The target is a TerD domain-containing protein from Clostridia.

Target sequence: MNKEIIKGNRYPLTSERPELENILVEFDYKVNQYMYKEGEFDISTAVFLTDNSGSITSYEDFLYKDNKSHSSGCVRINDREDKVYITISKIPQKIRKIFFAISLSEKSDILRFYDRFDYISMRIIDLDREDVMYTYIPNEKTGQNTEIIFGEMYRHNGEWKFNSNTEYTEGGLLNLGKMFGLGI

Starting minibinder: GDSDAEADAIEDELIRRLMAYEGLDDPADVRRRFQAIPIPYQNLFSEQLLPPADAARLKRRRARRAAAQ

In silico complex, binder last:
Amino acid sequence: MNKEIIKGNRYPLTSERPELENILVEFDYKVNQYMYKEGEFDISTAVFLTDNSGSITSYEDFLYKDNKSHSSGCVRINDREDKVYITISKIPQKIRKIFFAISLSEKSDILRFYDRFDYISMRIIDLDREDVMYTYIPNEKTGQNTEIIFGEMYRHNGEWKFNSNTEYTEGGLLNLGKMFGLGI
Amino acid sequence: GDSDAEADAIEDELIRRLMAYEGLDDPADVRRRFQAIPIPYQNLFSEQLLPPADAARLKRRRARRAAAQ
């Protein structure tokens, strides 16, 4: 049932659930209240559909607020950007990995010596059964980083799995995209 | 509205910032590459590299030109 994800581990998806088809990845977070009190911020969800090297092959494989639905129909970000819907059977064969990330954009200068998030979590849900498969609560301090890449869904021996190889970075959505091959 | 000198100046600044961000050194080549990418991603680059008002002005011009096709 609902299992705890630990950073740096791999978790089965389809091998334990052969009928798994519609996955919901759901984010829940609370930004540090000192940042809330002084100003505005934006939180953006980013999804990268990549080849096996972790690179996007076209701009449409980078999903974000202004491109929320993949042309294949396999992945969609909802309007509030707290949910990502995945339809496994629609994922093109050239897509080998799907990375899940969030980016925090600050609108004002506030105190820089504390973590940006009080709470952050990601759940992987079998949408058709309404069954939470995994809950991931990264317990690392984010420091001055503004982006978190939670991990990746990936193909392994004809199956889909999740790798919790979480990374933190800064530099906004462009720097995040550049890590996955976005550029001119 | 019109493709006025202000929007052109903003785009010139965007190309300079793209050159710096990407580590590229040929403005004409950068402009050509940038103009060839899909408009949502042109909007992404301008929103991330320019002040909000400038990015919004370029976004409006791109939308107007796309509608005219």

All structures and outcomes here are computed predictions, not measurements, and real binding may differ.

## Mutant 1: positions 38 and 41

The binder bearing Pro38 to Glu and Tyr41 to Val is predicted to engage the target about as tightly as the starting design, which remains the best so far. Pro38, in the loop before the binder's third helix, rests against the target's Tyr59, whereas Glu finds no steady partner. Tyr41, in that helix, touches the target's Tyr59, Phe62, Tyr64 and Asn67 and hydrogen bonds to the patch. Val reaches only Tyr59. The contacts do not explain why these losses cost so little.

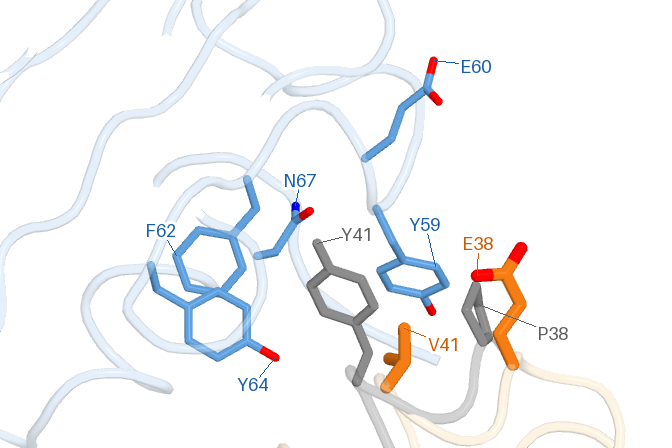
Tyr41 to Val and Pro38 to Glu near the target's Tyr59, Phe62, Tyr64 and Asn67, with old side chains gray, new ones orange and target residues blue. In every panel, a dashed line is a polar contact in that particular model; the discussion ignores those that don't recur across predictions.

## Mutant 2: positions 41 and 45

For this binder, Tyr41 to Leu with Phe45 to Leu is expected to hinder binding, and neither is kept. Leu41 meets the target's Tyr59 and Leu182 but lacks the tyrosine's hydrogen bonds. One helical turn along, Leu45 holds the target's Leu174 while letting go of Gly183 and Ile184. The smaller side chains probably cover this greasy surface less well, and a new salt bridge from the binder's Glu22 to the target's Lys178 does not make up the difference.

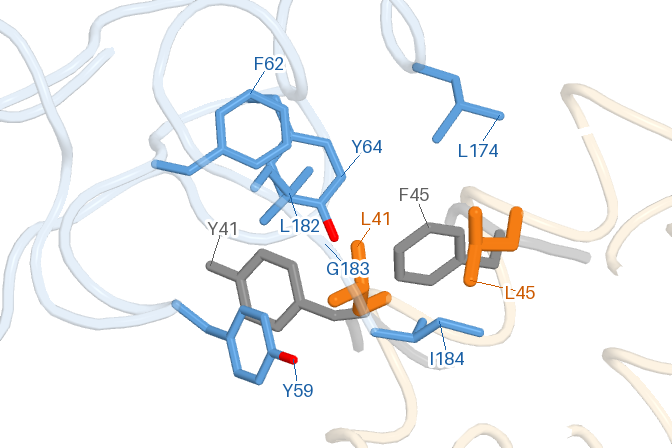
Tyr41 to Leu and Phe45 to Leu beside the target's Tyr59, Phe62, Leu174, Leu182 and Ile184.

## Mutant 3: positions 41 and 44

Tyr41 to Phe and Leu44 to Phe vs. the best design so far: stronger in the prediction, and both are carried forward. Phe41 gives up the tyrosine's hydrogen bonds but keeps its neighbors on the target and adds Glu60. Phe44, also in the third helix, retains the target's Phe62, Tyr64, Leu173 and Leu174 and extends to Leu182. A broad nonpolar ring plausibly fills this hydrophobic site better than leucine, though either mutation could be responsible.

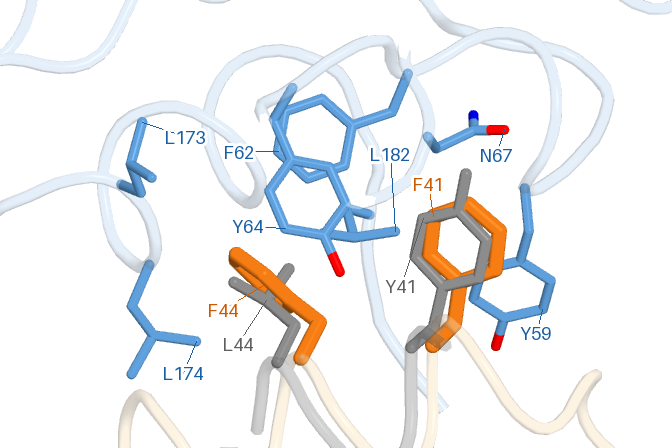
Tyr41 to Phe and Leu44 to Phe among the target's Tyr59, Phe62, Tyr64, Leu173, Leu174 and Leu182.

## Mutant 4: positions 21 and 22

With Tyr21 to Phe and Glu22 to Phe, the binder is predicted to hold the target more tightly, making this the best design so far. Both positions lie in the first helix. Phe21 preserves the contacts with the target's Leu174 and Lys178, including a backbone hydrogen bond to the lysine, and adds Asn175. Glu22 touches only the target's terminal Ile184, hydrogen bonding to its backbone, while Phe22 spreads across Lys178, Leu182, Gly183 and Ile184. Covering this largely nonpolar tail may be worth more than the lost bond.

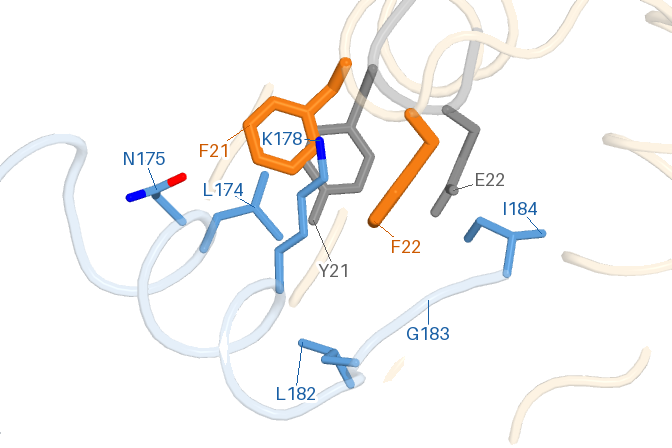
Tyr21 to Phe and Glu22 to Phe against the target's Leu174, Asn175, Lys178 and Leu182 through Ile184.

## Mutant 5: positions 33 and 44

Arg33 to Phe together with Phe44 to Leu greatly hinders predicted binding, so both are dropped. Arg33, in the binder's second helix, lies against the target's Ile184 and hydrogen bonds to its backbone. Phe keeps the contact but cannot make the bond. Leu44 falls short of the target's Leu174 and Leu182, which supports the idea that this site suits a ring, although the mutation at 33 may share the blame.

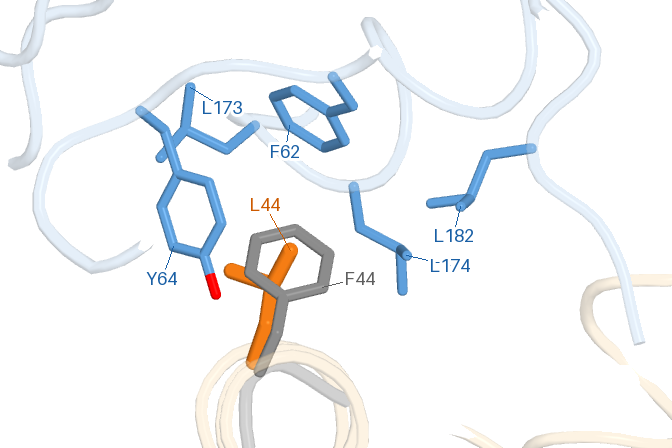
Phe44 to Leu with the target's Phe62, Tyr64, Leu173, Leu174 and Leu182.

## Mutant 6: positions 28 and 33

Ala28 to Asp and Arg33 to Lys vs. the best design so far: about equivalent as modelled, and not adopted. Position 28, in the second helix, has no lasting contact with the target as either residue. Lys33 still leans on the target's Ile184 but loses the hydrogen bond. That bond therefore seems dispensable, at least when a long, positively charged side chain remains.

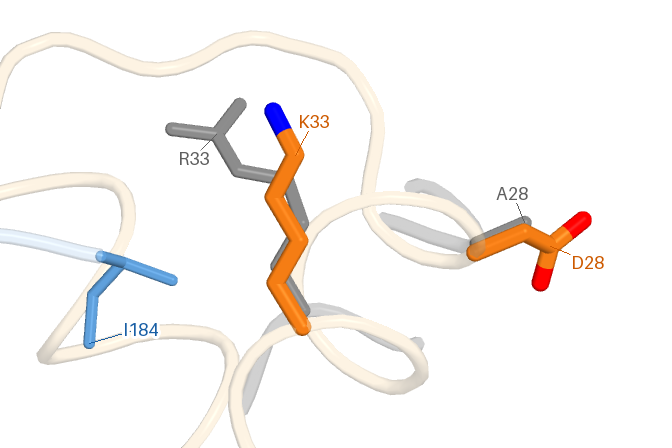
Arg33 to Lys and Ala28 to Asp, shown with the target's Ile184.

## Mutant 7: positions 28 and 39

The binder carrying Ala28 to Asp and Ile39 to Met is expected to bind about as tightly as the best design so far, which stays in place. Neither position 28 nor position 39, at the start of the third helix, touches the target consistently before or after mutation. That probably explains why the changes in charge and shape go unnoticed.

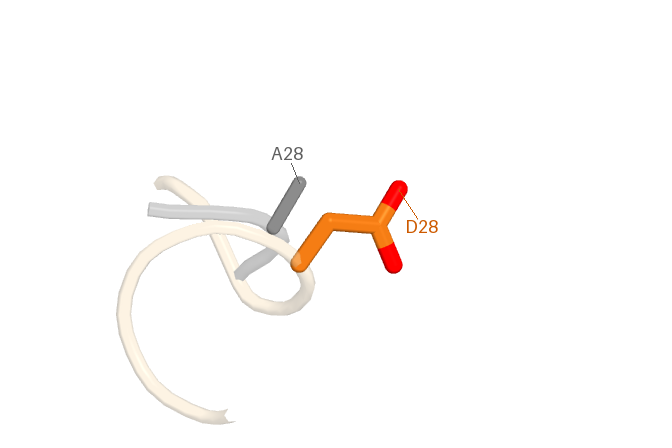
Ala28 to Asp, with no target residue near enough to be drawn.

## Mutant 8: positions 33 and 41

Arg33 to Met plus Phe41 to Tyr hinders binding in the prediction, and the pair is set aside. Met33 stays on the target's Ile184 without the charge or hydrogen bond of arginine. Tyr41 hydrogen bonds to the target's Asn67 and the backbone of Tyr59 but loses Phe62 and Tyr64, and the binder's Phe45 slips off Tyr59. The hydroxyl may hold the ring in a position that buries less aromatic surface, though the lost charge at 33 could also matter.

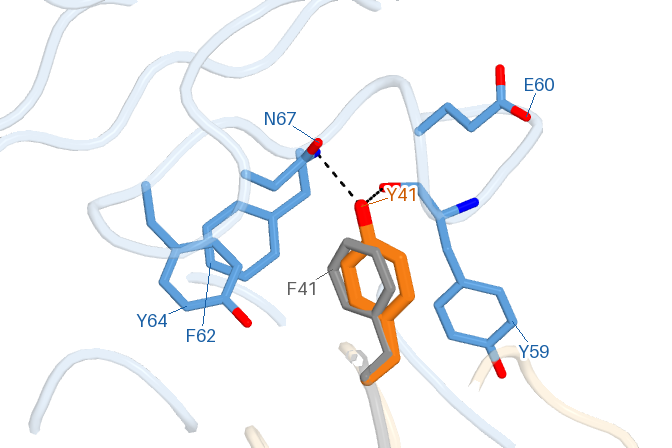
Phe41 to Tyr near the target's Tyr59, Phe62, Tyr64 and Asn67.

## Mutant 9: positions 22 and 49

Phe22 to Trp and Leu49 to Tyr vs. the best design so far: predicted to be much weaker, and neither is retained. Despite its size, Trp22 touches only the target's Gly183 and Ile184, giving up Lys178 and Leu182. The binder's neighboring Phe21 also loses its backbone hydrogen bond to Lys178. Tyr49, in the third helix, meets the target's Leu174 just as leucine does. The contacts suggest that tryptophan is too bulky to seat well here, but its effect is not isolated.

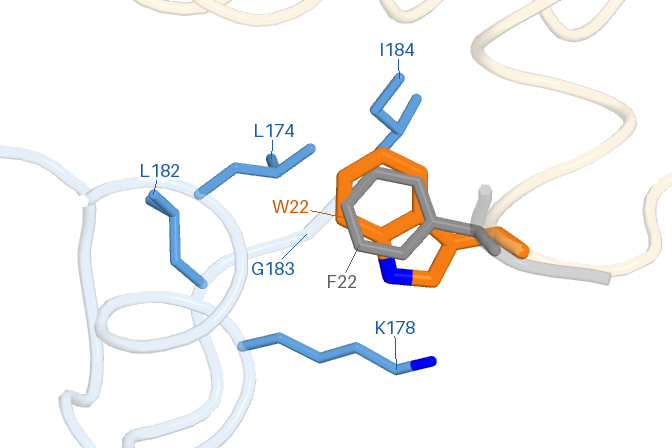
Phe22 to Trp beside the target's Lys178, Leu182, Gly183 and Ile184.

## Mutant 10: positions 34 and 37

The binder with Phe34 to Leu and Ile37 to Ala has a tighter predicted grip on the target and becomes the best design so far. In the second helix, Phe34 only grazes the target's Ile184, whereas Leu34 settles against it, while the binder's Leu18 loses touch with that residue. In the following loop, Ala37 keeps isoleucine's contact with the target's Tyr59. Smaller side chains may let the surfaces fit more comfortably, but these modest shifts explain the gain only in part.

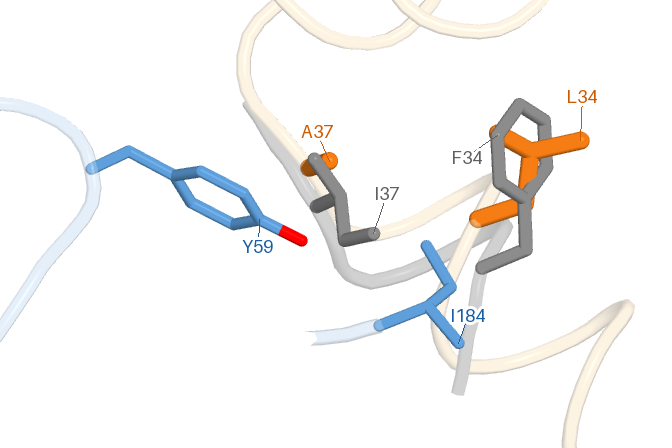
Ile37 to Ala and Phe34 to Leu with the target's Tyr59 and Ile184.

## Mutant 11: positions 21 and 48

Phe21 to Leu combined with Gln48 to Asp is computed to hinder binding, so neither goes forward. Leu21 keeps the ring's contacts with the target's Leu174 and Lys178, along with the backbone hydrogen bond. Gln48, in the third helix, hydrogen bonds to the backbone of the target's Leu174; the shorter Asp still touches that leucine but makes no bond. The cost could come from the lost bond, a charge beside a hydrophobic residue, or the smaller surface at 21.

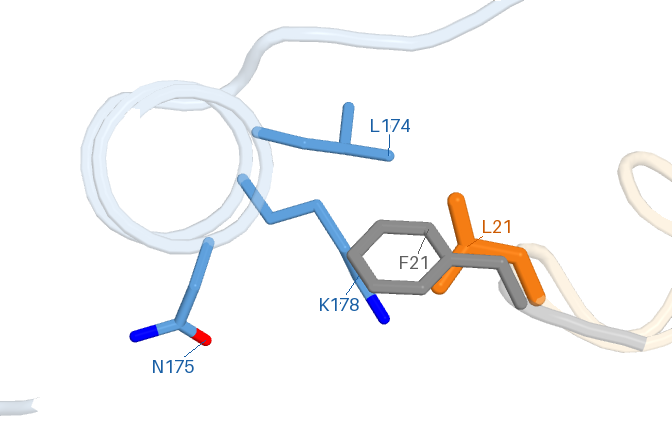
Phe21 to Leu next to the target's Leu174, Asn175 and Lys178.

## Mutant 12: positions 44 and 45

Phe44 to Ile and Phe45 to Ile vs. the best design so far: far weaker by prediction, and both are discarded. Ile44 keeps the target's Phe62 and Tyr64 but loses Leu173, Leu174 and Leu182. Ile45 keeps Ile184 but loses Tyr59, Leu174 and Leu182. The binder's Phe22 and Phe41 pick up some of these leucines, while its Phe21 comes away from the target's Lys178. Isoleucine is hydrophobic, but apparently too short and branched to replace the rings at the center of the interface.

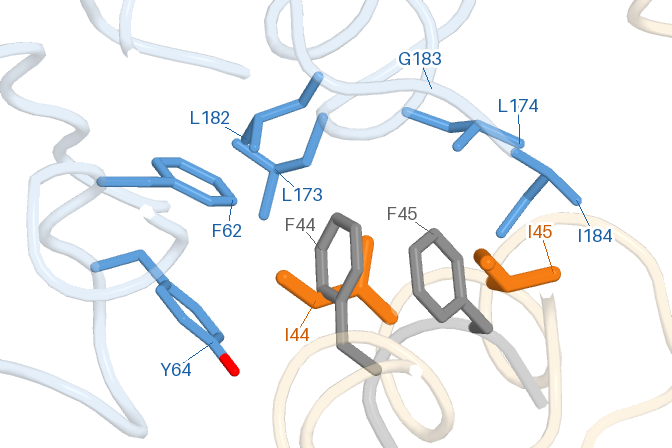
Phe44 to Ile and Phe45 to Ile amid the target's Phe62, Tyr64, Leu173, Leu174, Leu182 and Ile184.

## Mutant 13: positions 38 and 41

Given Pro38 to Leu and Phe41 to Trp, the binder is expected to engage the target less tightly, and the best design so far stands. Leu38 loses proline's contact with the target's Tyr59, and the binder's Ala37 loses it too. Trp41 touches the same target residues as Phe, so its extra bulk reaches nothing new. The larger ring or the loss of the rigid proline may displace the loop, though Glu at 38 loses Tyr59 in mutant 1 with no clear penalty for that pair.

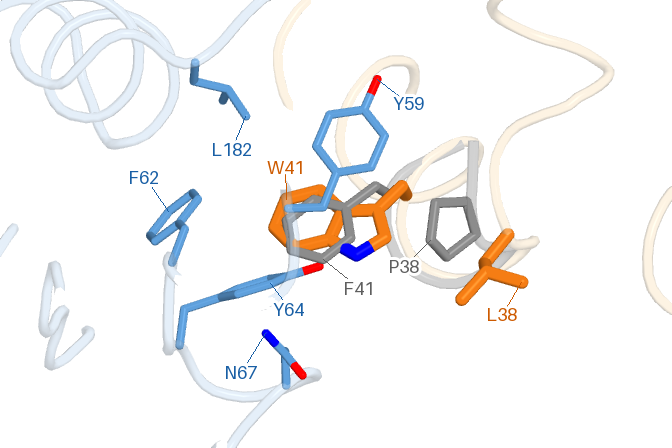
Phe41 to Trp and Pro38 to Leu near the target's Tyr59, Phe62, Tyr64 and Asn67.

## Mutant 14: positions 44 and 48

For this binder, Phe44 to Tyr with Gln48 to Asn hinders modelled binding and is not kept. Tyr44 retains all the ring's contacts and adds a hydrogen bond to the backbone of the target's Leu173. Asn48, like Asp before it, touches the target's Leu174 without bonding to its backbone. Burying a hydroxyl among leucines may cost more than the new bond repays, or glutamine's extra length may be what is missed.

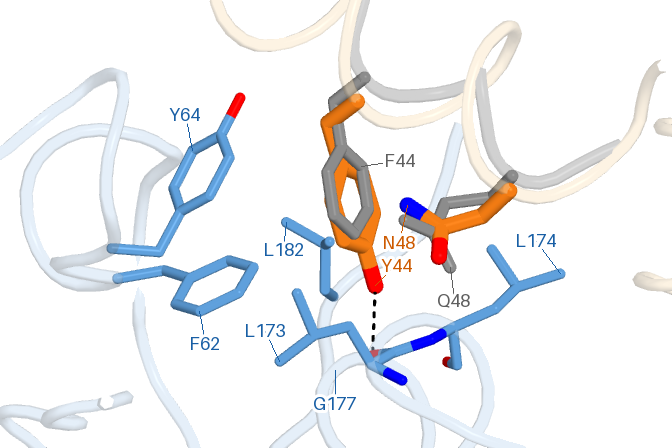
Phe44 to Tyr and Gln48 to Asn by the target's Phe62, Tyr64, Leu173, Leu174 and Leu182.

## Mutant 15: positions 40 and 49

Pro40 to Ile and Leu49 to Ile vs. the best design so far: roughly equivalent in predicted binding, and not adopted. Early in the third helix, Ile40 trades proline's backbone hydrogen bond to the target's Tyr64 for contact with Asp66. Ile49 stays against the target's Leu174. The binder's Gln48 loses its hydrogen bond here without an evident penalty, so that bond alone is unlikely to explain mutants 11 and 14.

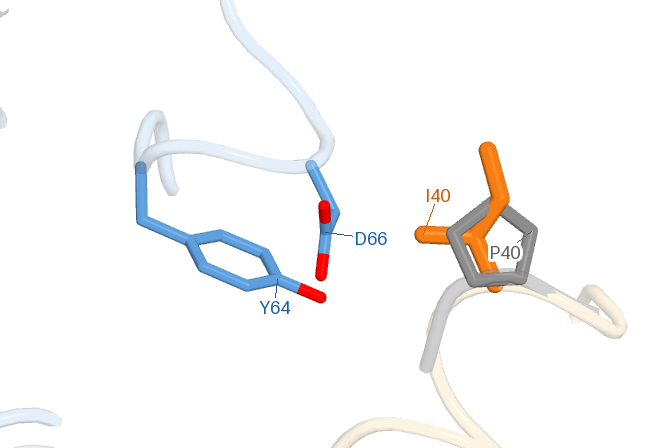
Pro40 to Ile alongside the target's Tyr64 and Asp66.

## The final design and what the target favors

The best design overall is mutant 10, which carries Tyr21 to Phe, Glu22 to Phe, Phe34 to Leu, Ile37 to Ala, Tyr41 to Phe and Leu44 to Phe. It is predicted to bind far better than the starting design, with a confidently modelled interface.

Final sequence: GDSDAEADAIEDELIRRLMAFFGLDDPADVRRRLQAAPIPFQNFFSEQLLPPADAARLKRRRARRAAAQ

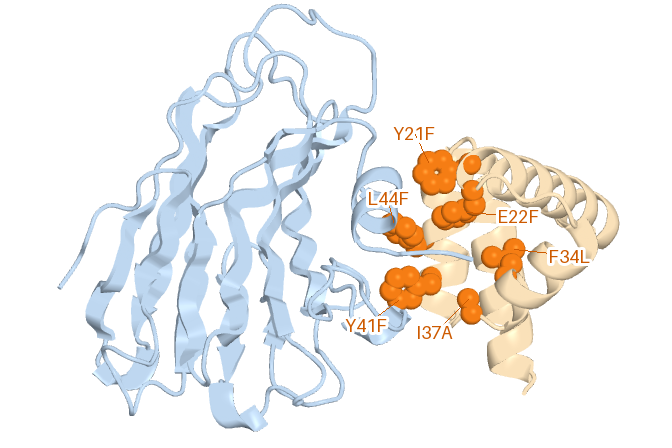
The final complex, with the target pale blue, the binder pale orange and side chains that differ from the start as orange spheres.

The predictions favor a binder that covers the target's hydrophobic surface with phenylalanines, though the paired mutations leave individual contributions uncertain. Binder positions 41, 44 and 45 form the center: Phe41 lies on the target's Tyr59, Phe62 and Tyr64, while Phe44 and Phe45 link that aromatic patch to Leu174 and Leu182. The binder's Phe21 and Phe22 extend the cover over the target's Lys178 and terminal Ile184.

Around this center, the favored binder has Leu at 34, Ala at 37, Arg or Lys at 33 and Gln at 48. Positions 28 and 39 tolerate the changes tried, as do 40 and 49 with Ile. The predictions argue against shrinking 44 or 45 to Leu or Ile, enlarging 22 or 41 to Trp, removing the charge at 33, shortening 48, or adding a hydroxyl at 41 or 44 just to gain hydrogen bonds.